# Editing a minibinder against a Mop domain protein

The target is a Mop domain-containing protein from Nitratifractor sp., and the sequence used may be just one domain of it. The site consists mostly of beta strands and neighbouring loops, and a 70-residue minibinder meets it with two helices.

Target sequence: MSQIRGTLTNIRHNSMLHLLEFELKGQSVTLLTLELHRTMTLGESYELCVKSTDIALAKDFSGTLSILNQLQATVVSIDCQELLCSVVLDIDGFSVESIILKSSAKVMDLSIGDSVFALIKASEVSIC

Starting binder sequence: GESIAELEERLARQRARLARAVAEWREERARGEGDPEKLARVQEDMREQHREYVELRDRLKAAIEEERRQ

This is the structural model for those sequences.
């Protein structure tokens, strides 16, 4: 489980869905949820959580993606086991972990210090 | 300045320091509601070790490139 702290800047909703936008230092994060069991206040700070297996990585990519959260990150460490690699990232001073297949890390030629995008679907971000 | 061999040795030591800092961060994070101040300190140490690693790696690259031109 990885955590980042963001400031709530926008709320949109209908009878079923809530779409929340948060500001990090220089990047935005969008969250989509069915349930909002607490009062949210614009301008307040909230802890955002995402599972390590729900963070995908892109390196040297150009184009458009339906994955809305595309966060600029730097690779801090790469620790590979038999099937999986744990990749620690720095995103605007927050440390997060991405767990990906070892074969993916190999194809990407990941190295400490690389610039990557952390890709996270809006439905996979939660308030914790 | 420093020789390529000296920079390689320093880079290896710095990689070991970074690995230990990451392990410490993972351990502290796994405690959950542990000590928030300690978690912040170990995270900052990990980020510092990473910056030092990248700096040394870049110095080594520059030293190798300079030698190749000669």
């Amino acid at each position: 489980m990885s955590q980042i702290r963001g400031t709530l800047t926008n709320i949109r909703h209908n009878s079923m869905l809530h779409l929340l936008e948060f500001e990090l230092k220089g990047q935005s994060v969008t969250l989509l949820t069915l349930e909002l069991h607490r009062t949210m206040t614009l301008g307040e700070s909230y802890e955002l959580c995402v599972k390590s297996t729900d963070i995908a990585l892109a390196k040297d990519f150009s184009g458009t993606l339906s994955i809305l959260n595309q966060l600029q990150a730097t690779v801090v460490s790469i620790d590979c086991q038999e099937l999986l690699c744990s990749v620690v990232l720095d995103i605007d001073g927050f440390s997060v972990e991405s767990i990906i297949l070892k074969s993916s890390a190999k194809v990407m030629d990941l190295s400490i210090g690389d610039s990557v995008f952390a890709l996270i679907k809006a439905s996979e971000v939660s308030i914790c | 300045g420093e020789s390529i061999a000296e920079l390689e040795e320093r880079l290896a030591r710095q990689r070991a320091r970074l690995a230990r800092a990451v392990a410490e961060w993972r351990e502290e994070r796994a405690r959950g509601e542990g000590d928030p101040e300690k978690l912040a300190r170990v995270q900052e140490d990990m980020r510092e070790q990473h910056r030092e690693y990248v700096e040394l790696r870049d110095r080594l690259k520059a030293a190798i490139e300079e030698e190749r031109r000669q």

All structures and binding effects here are computational predictions, and none is a laboratory measurement. Each variant is built from and compared with the reference, the best design so far. Edited positions always belong to the binder.

## 1. V22W and H50I

Problem: Do V22W and H50I compromise predicted binding relative to the starting design?

Solution: Yes, severely. In helix 1, V22 rests on target S77. In helix 2, H50 packs on target V76 and hydrogen bonds to the V75 backbone. The variant has no reliable pose. Tryptophan may crowd the strand and isoleucine cannot form that bond, but their effects are inseparable here.

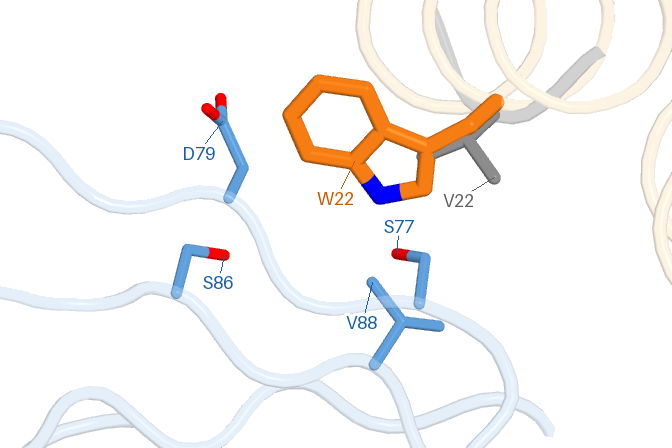
V22W overlaid on the earlier pose near target S77, D79, S86 and V88, with the old side chain gray, the new orange and target residues blue. These views use one predicted model apiece and draw its polar contacts as dashes; the discussion ignores those that don't recur across predictions.

## 2. R29H

Problem: How does R29H stack up against the reference?

Solution: Far behind in predicted binding. R29, in helix 1, packs against target E97 and forms a salt bridge with it. Histidine is shorter and mostly neutral, which may explain why no convincing complex emerges.

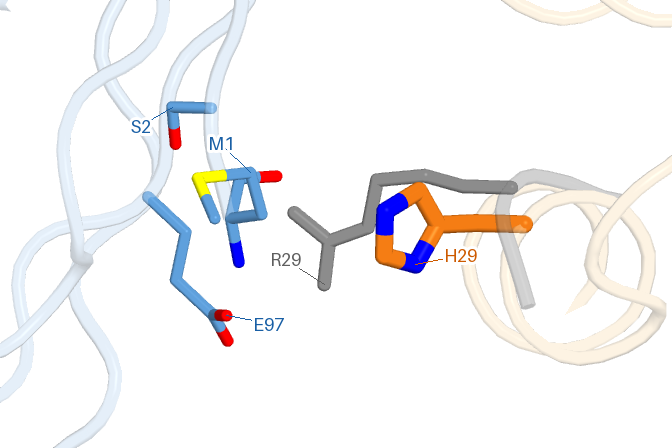
R29H overlaid on the earlier pose, with target M1, S2 and E97.

## 3. W25Q

Problem: Can you tell how binding shifts, if at all, with W25Q?

Solution: It is predicted to fall sharply. The broad ring of W25, in helix 1, covers target V88 and S95. Glutamine offers much less nonpolar surface, a likely reason the binder's placement becomes uncertain.

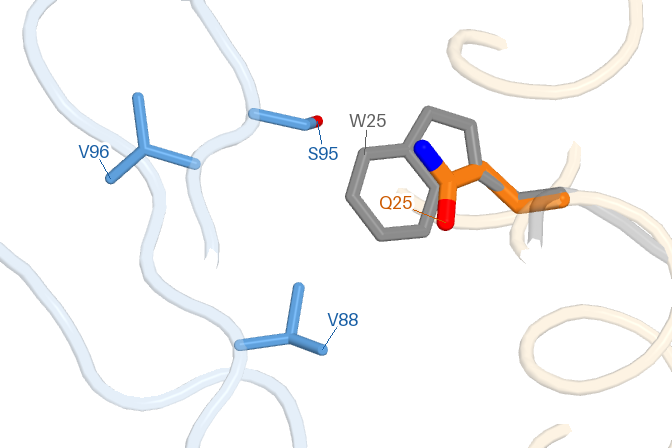
W25Q overlaid on the earlier pose, with target V88, S95 and V96.

## 4. R15S

Problem: How would binding shift if the binder took on R15S?

Solution: It is expected to weaken. R15, in helix 1, only grazes target I112, yet serine leaves the pose in doubt. So faint a contact does not explain the loss.

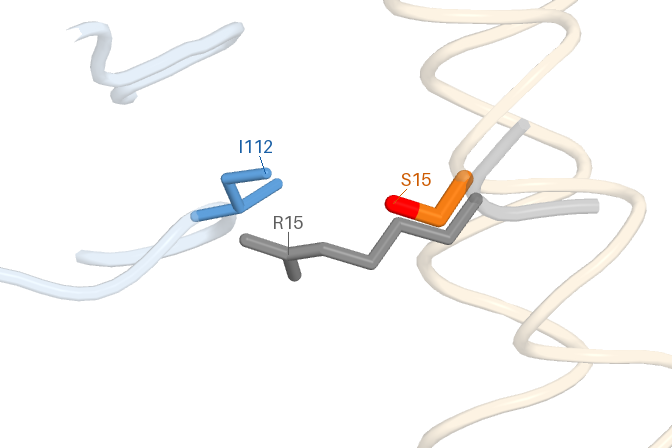
R15S beside target I112.

## 5. H50D

Problem: How does H50D change affinity?

Solution: It lowers predicted affinity greatly, and no dependable pose remains. Histidine can donate a hydrogen bond to the target backbone. Aspartate normally cannot, and its charge is probably costly beside nonpolar target V76.

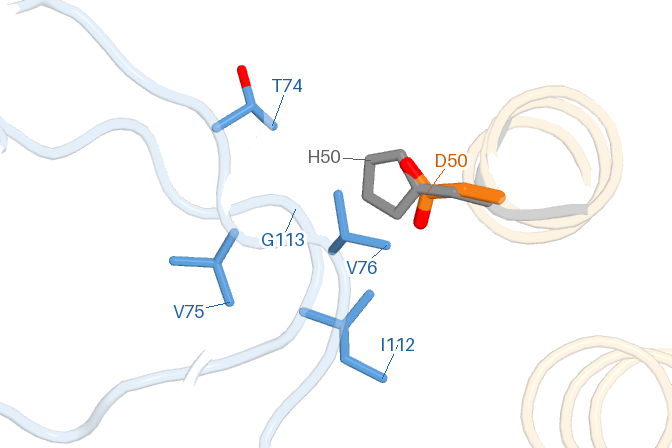
H50D overlaid on the earlier pose, with target V75, V76 and I112.

## 6. E67R

Problem: Does E67R compromise predicted binding?

Solution: No, it is an improvement and joins the reference. Neither residue at this position, late in helix 2, steadily touches the target, and binder R29 even loses its packing on target E97. The contacts do not account for the gain, though added positive charge might suit a site with several acidic residues.

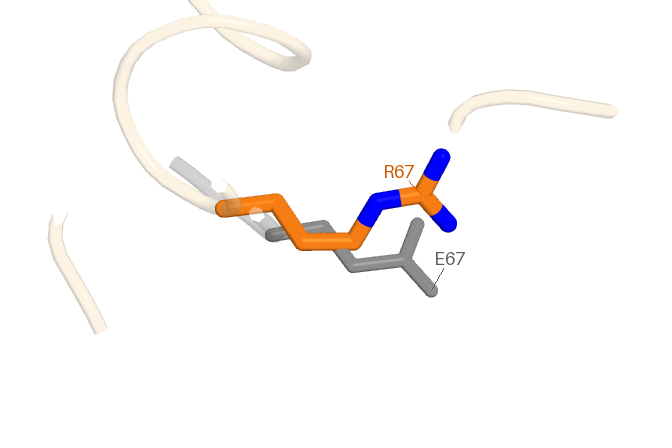
E67R, with no target residue close enough to draw.

## 7. L18M and Y53W

Problem: How does the L18M and Y53W variant stack up?

Solution: Far behind in modelled binding. L18 in helix 1 and Y53 in helix 2 both lean on target I112. With the replacements, the binder cannot be placed reliably. Both remain hydrophobic, suggesting that shape matters at one position or both.

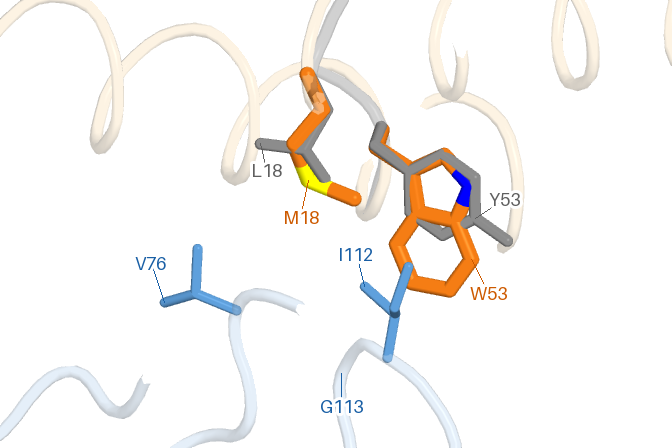
L18M and Y53W overlaid on the earlier pose, with target V76, I112 and G113.

## 8. V22A and E27R

Problem: Can you tell which way binding moves with V22A and E27R?

Solution: Upward, by prediction, so both edits are kept. A22 only brushes target S77, where valine packed, and position 27 in helix 1 has no lasting contact either way. Binder W25 gains packing on target E97. Binder R26 and R29 gain hydrogen bonds to the backbones of target S86 and M1, respectively, while R26 loses its salt bridge to target D79. Alanine may let the helix settle closer, but the charge reversal could also contribute.

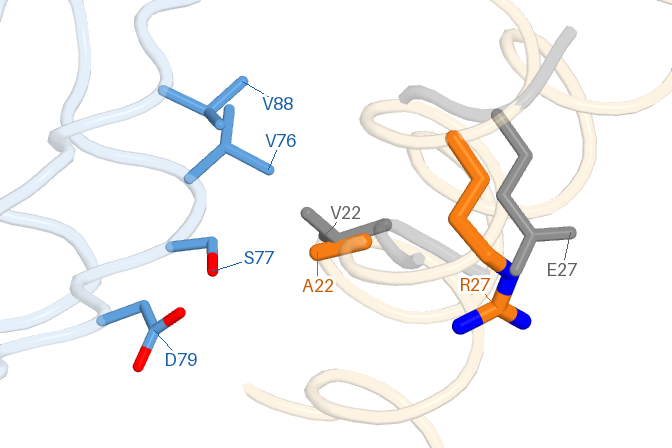
V22A and E27R, with target V76, S77, D79 and V88.

## 9. H50S

Problem: How would binding shift with H50S?

Solution: It is expected to strengthen, and S50 is carried forward. Serine still packs on target V76 but bonds to the backbone of V76 instead of V75. Binder R15 now reaches the target's I78 backbone, D79 and I112, although binder R26, R29 and Q43 each lose a hydrogen bond. A small hydroxyl side chain seems to fit well against this strand.

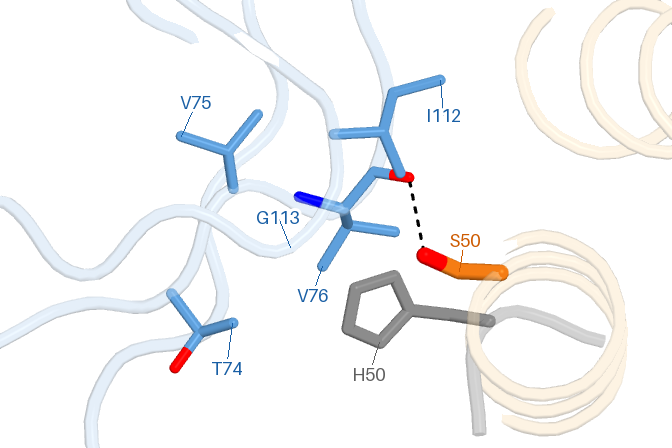
H50S, with target V75, V76 and I112.

## 10. L18Y and R47F

Problem: How do L18Y and R47F change affinity?

Solution: Predicted affinity drops steeply. Y18 keeps leucine's packing on target S77 and I112 and adds hydrogen bonds to S77 and the I78 backbone. In helix 2, F47 trades a salt bridge with target D90 for packing on V76, D90, G93 and S95. Binder R26 and R29 gain hydrogen bonds, but R15 loses its hold on the target. The new contacts apparently cannot repay what is lost.

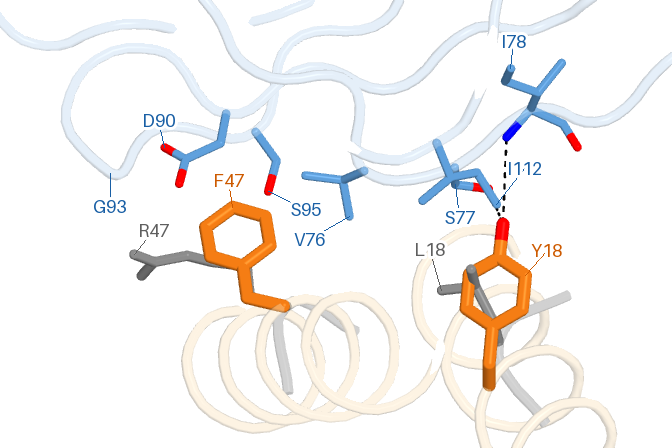
L18Y and R47F, with target S77, I78, D90 and I112.

## 11. R29L and R57E

Problem: Do R29L and R57E compromise predicted binding?

Solution: Yes, badly, and the pose becomes unreliable. Leucine cannot reproduce the salt bridge to target E97. Glutamate cannot donate the hydrogen bond that R57, in helix 2, makes to the target I112 backbone. Either loss could be responsible.

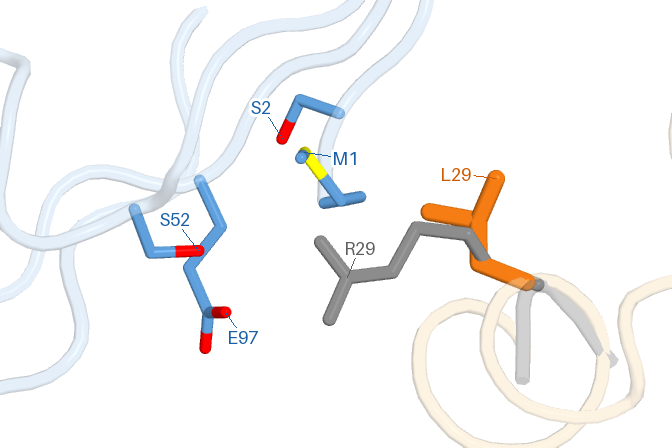
R29L overlaid on the earlier pose, with target M1, S2 and E97.

## 12. L18M and A19P

Problem: How does the L18M and A19P variant compare with the reference?

Solution: It trails far behind in predicted binding. M18 keeps target I112 but lets go of S77, and P19 loses alanine's faint touch on target D79. Binder R26 gains a salt bridge to target E97, while R15 loses its bonds to target I78 and D79. Proline may distort helix 1, though methionine could share the blame.

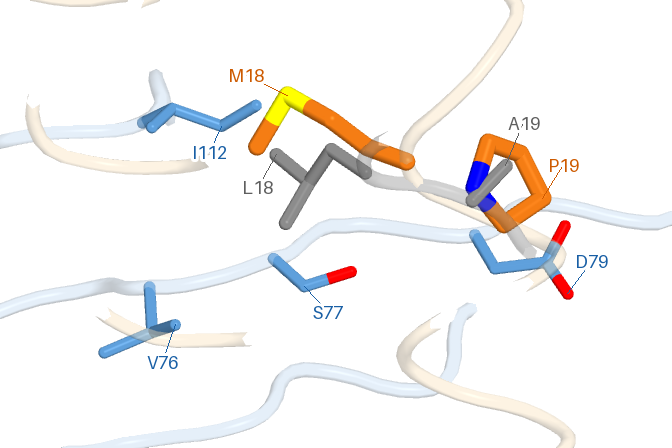
L18M and A19P, with target S77, D79 and I112.

## 13. R15I and R26E

Problem: Can you tell how binding responds to R15I and R26E?

Solution: It is computed to fall a long way, with no trustworthy pose. Both helix 1 arginines pair with target D79 in this reference, and R26 also bonds to target S86. Isoleucine cannot make the polar contacts of R15, and glutamate may repel D79.

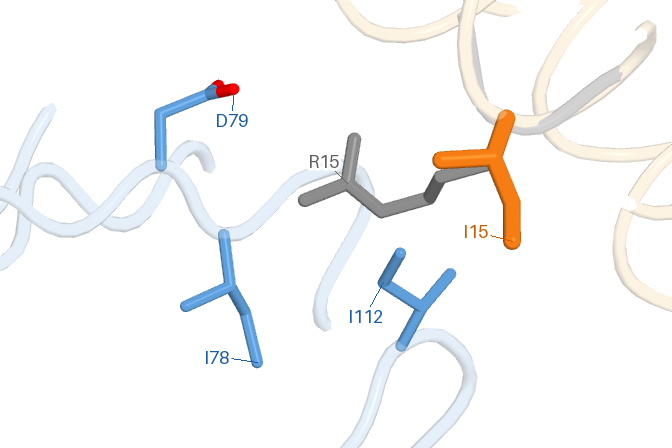
R15I overlaid on the earlier pose, with target I78, D79 and I112.

## 14. L18F and S50V

Problem: How would binding shift with L18F and S50V?

Solution: It is expected to weaken greatly, and the binder's position is unresolved. Phenylalanine may be too bulky against target S77 and I112, while valine lacks the hydroxyl that bonds to the target V76 backbone. Neither edit is tested alone.

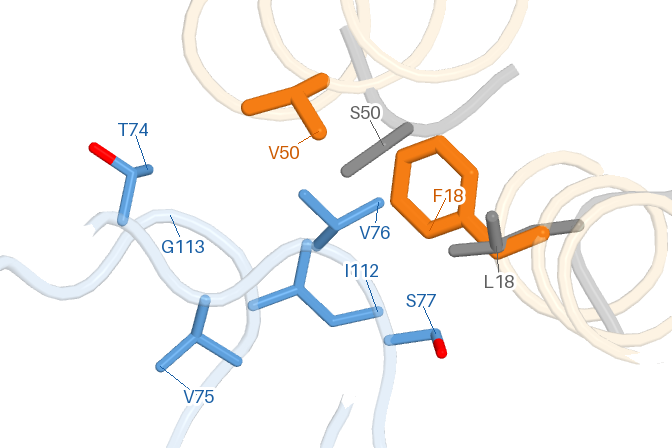
L18F and S50V, with target V76, S77 and I112.

## 15. E8R and R26K

Problem: How do E8R and R26K change affinity?

Solution: They raise predicted affinity, and both enter the reference. Position 8, early in helix 1, has no steady contact before or after. K26 keeps the hydrogen bond to target S86, but neither it nor binder R15 now forms a salt bridge with target D79. Those bridges therefore look dispensable. The gain is unexplained by contacts, although overall charge may play a part.

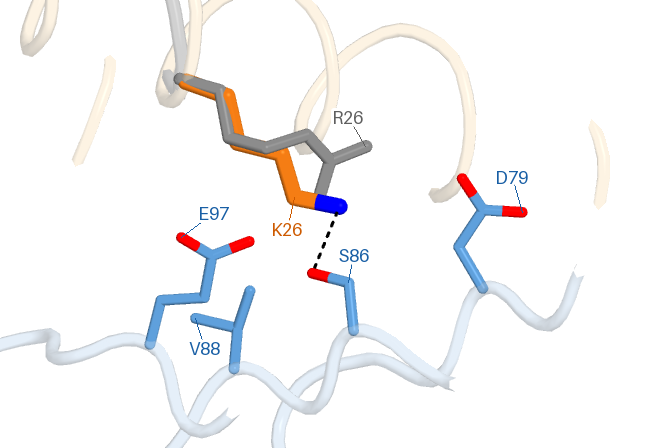
R26K, with target D79, S86, V88 and E97.

## 16. Y53L

Problem: Does Y53L compromise predicted binding?

Solution: Yes, heavily. Tyrosine lays a flat ring against target I112, and with leucine no credible pose is found. Leucine is hydrophobic too, so the ring's reach or shape probably matters.

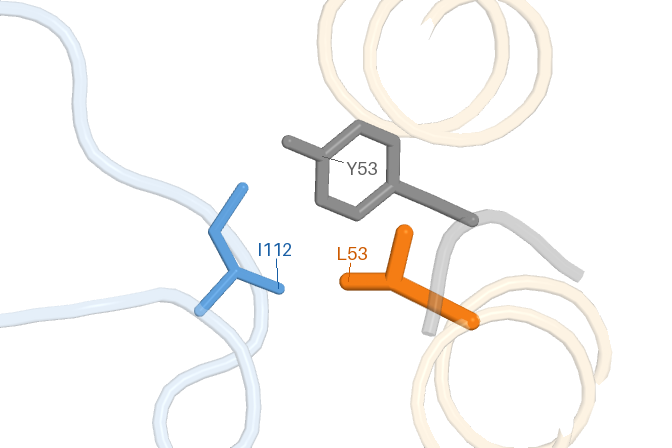
Y53L beside target I112.

## 17. L18I and S50N

Problem: How does the L18I and S50N variant stack up?

Solution: Far behind in computed binding. I18 retains target S77 but loses I112, and N50 packs on target V76 without the backbone bond. Binder R15 and Q43 each lose a backbone hydrogen bond, and binder V54 slips off target I112. These modest edits together seem to loosen both helices.

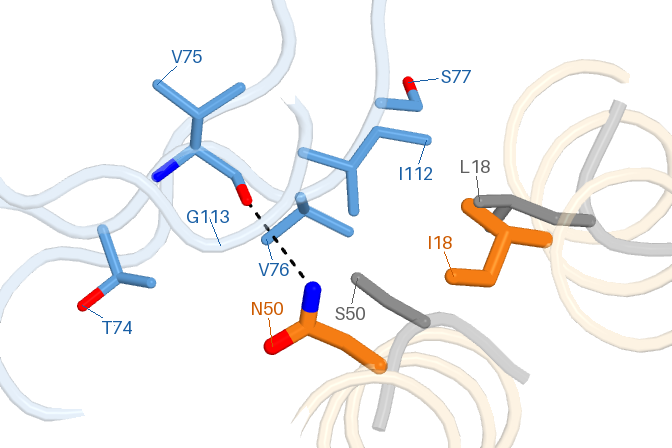
L18I and S50N, with target V76, S77 and I112.

## 18. R29E

Problem: Can you tell how binding shifts with R29E?

Solution: Sharply downward, by prediction, with no settled pose. An acid replaces the salt bridge partner of target E97 and probably repels it. Like histidine and leucine, it lacks arginine's long, positively charged side chain.

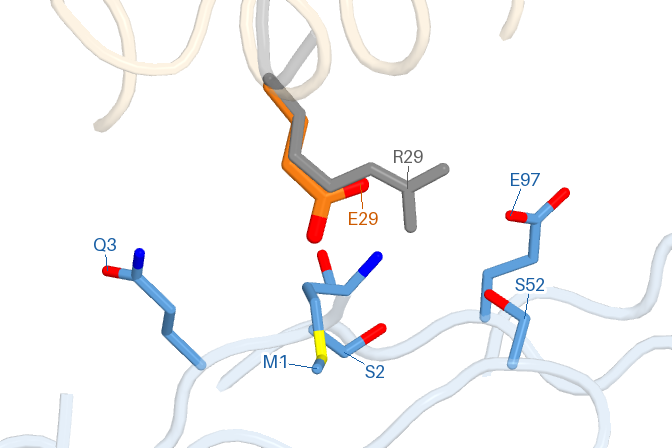
R29E overlaid on the earlier pose, with target M1, S2 and E97.

## 19. Q43K and R47E

Problem: How would binding shift if the binder took on Q43K and R47E?

Solution: It is expected to weaken severely, and the complex is uncertain. Q43, in helix 2, packs on target S95 and bonds to the G93 and S95 backbones, an arrangement lysine may not match. Glutamate at 47 would face target D90 with a like charge. Either could drive the decline.

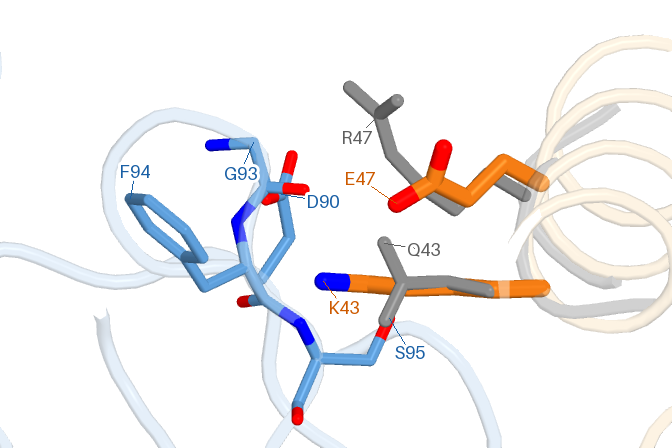
Q43K and R47E overlaid on the earlier pose, with target D90, G93 and S95.

## What this target wants from a binder

The best design is variant 15, carrying E8R, V22A, R26K, E27R, H50S and E67R. Its predicted binding is far better than the start's, and its interface is modelled with confidence.

Final binder sequence: GESIAELRERLARQRARLARAAAEWKRERARGEGDPEKLARVQEDMREQSREYVELRDRLKAAIEERRRQ

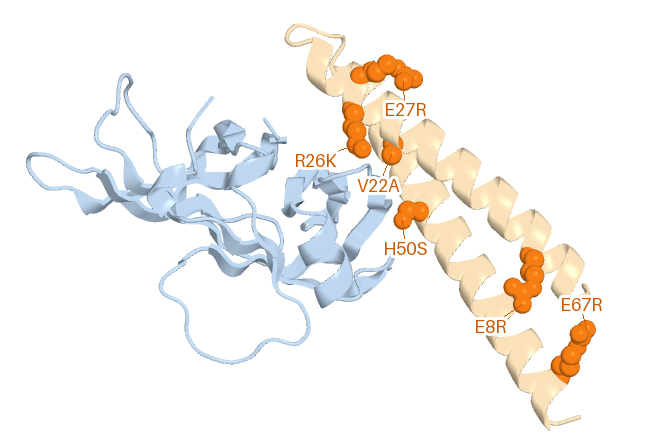
The final complex, with the target pale blue, the binder pale orange and side chains that differ from the start as orange spheres.

The predictions favor a broad aromatic at binder 25 over target V88 and S95 to E97, tyrosine at 53 against target I112, and arginine at 29 facing target E97. Single edits support all three. Binder L18 and V54 add nonpolar packing around I112, and M46 covers target V76 and V88. Leucine is the safest choice at 18, although every replacement there comes with a second edit.

Hydrogen bonds to the target backbone complete the interface: binder R15 to I78, Q43 to G93 and S95, S50 to V76, and R57 to I112. Position 50 does best with a small hydrogen bond donor. Binder R47 supplies a positive partner for target D90, and K26 bonds to target S86. Alanine at 22 and glutamate-to-arginine swaps outside the interface accompany gains, though only E67R is isolated.

The predictions argue against acids facing the target's carboxylates or at 50 and, less certainly, against bulky rings at 18 and 22 or proline within helix 1.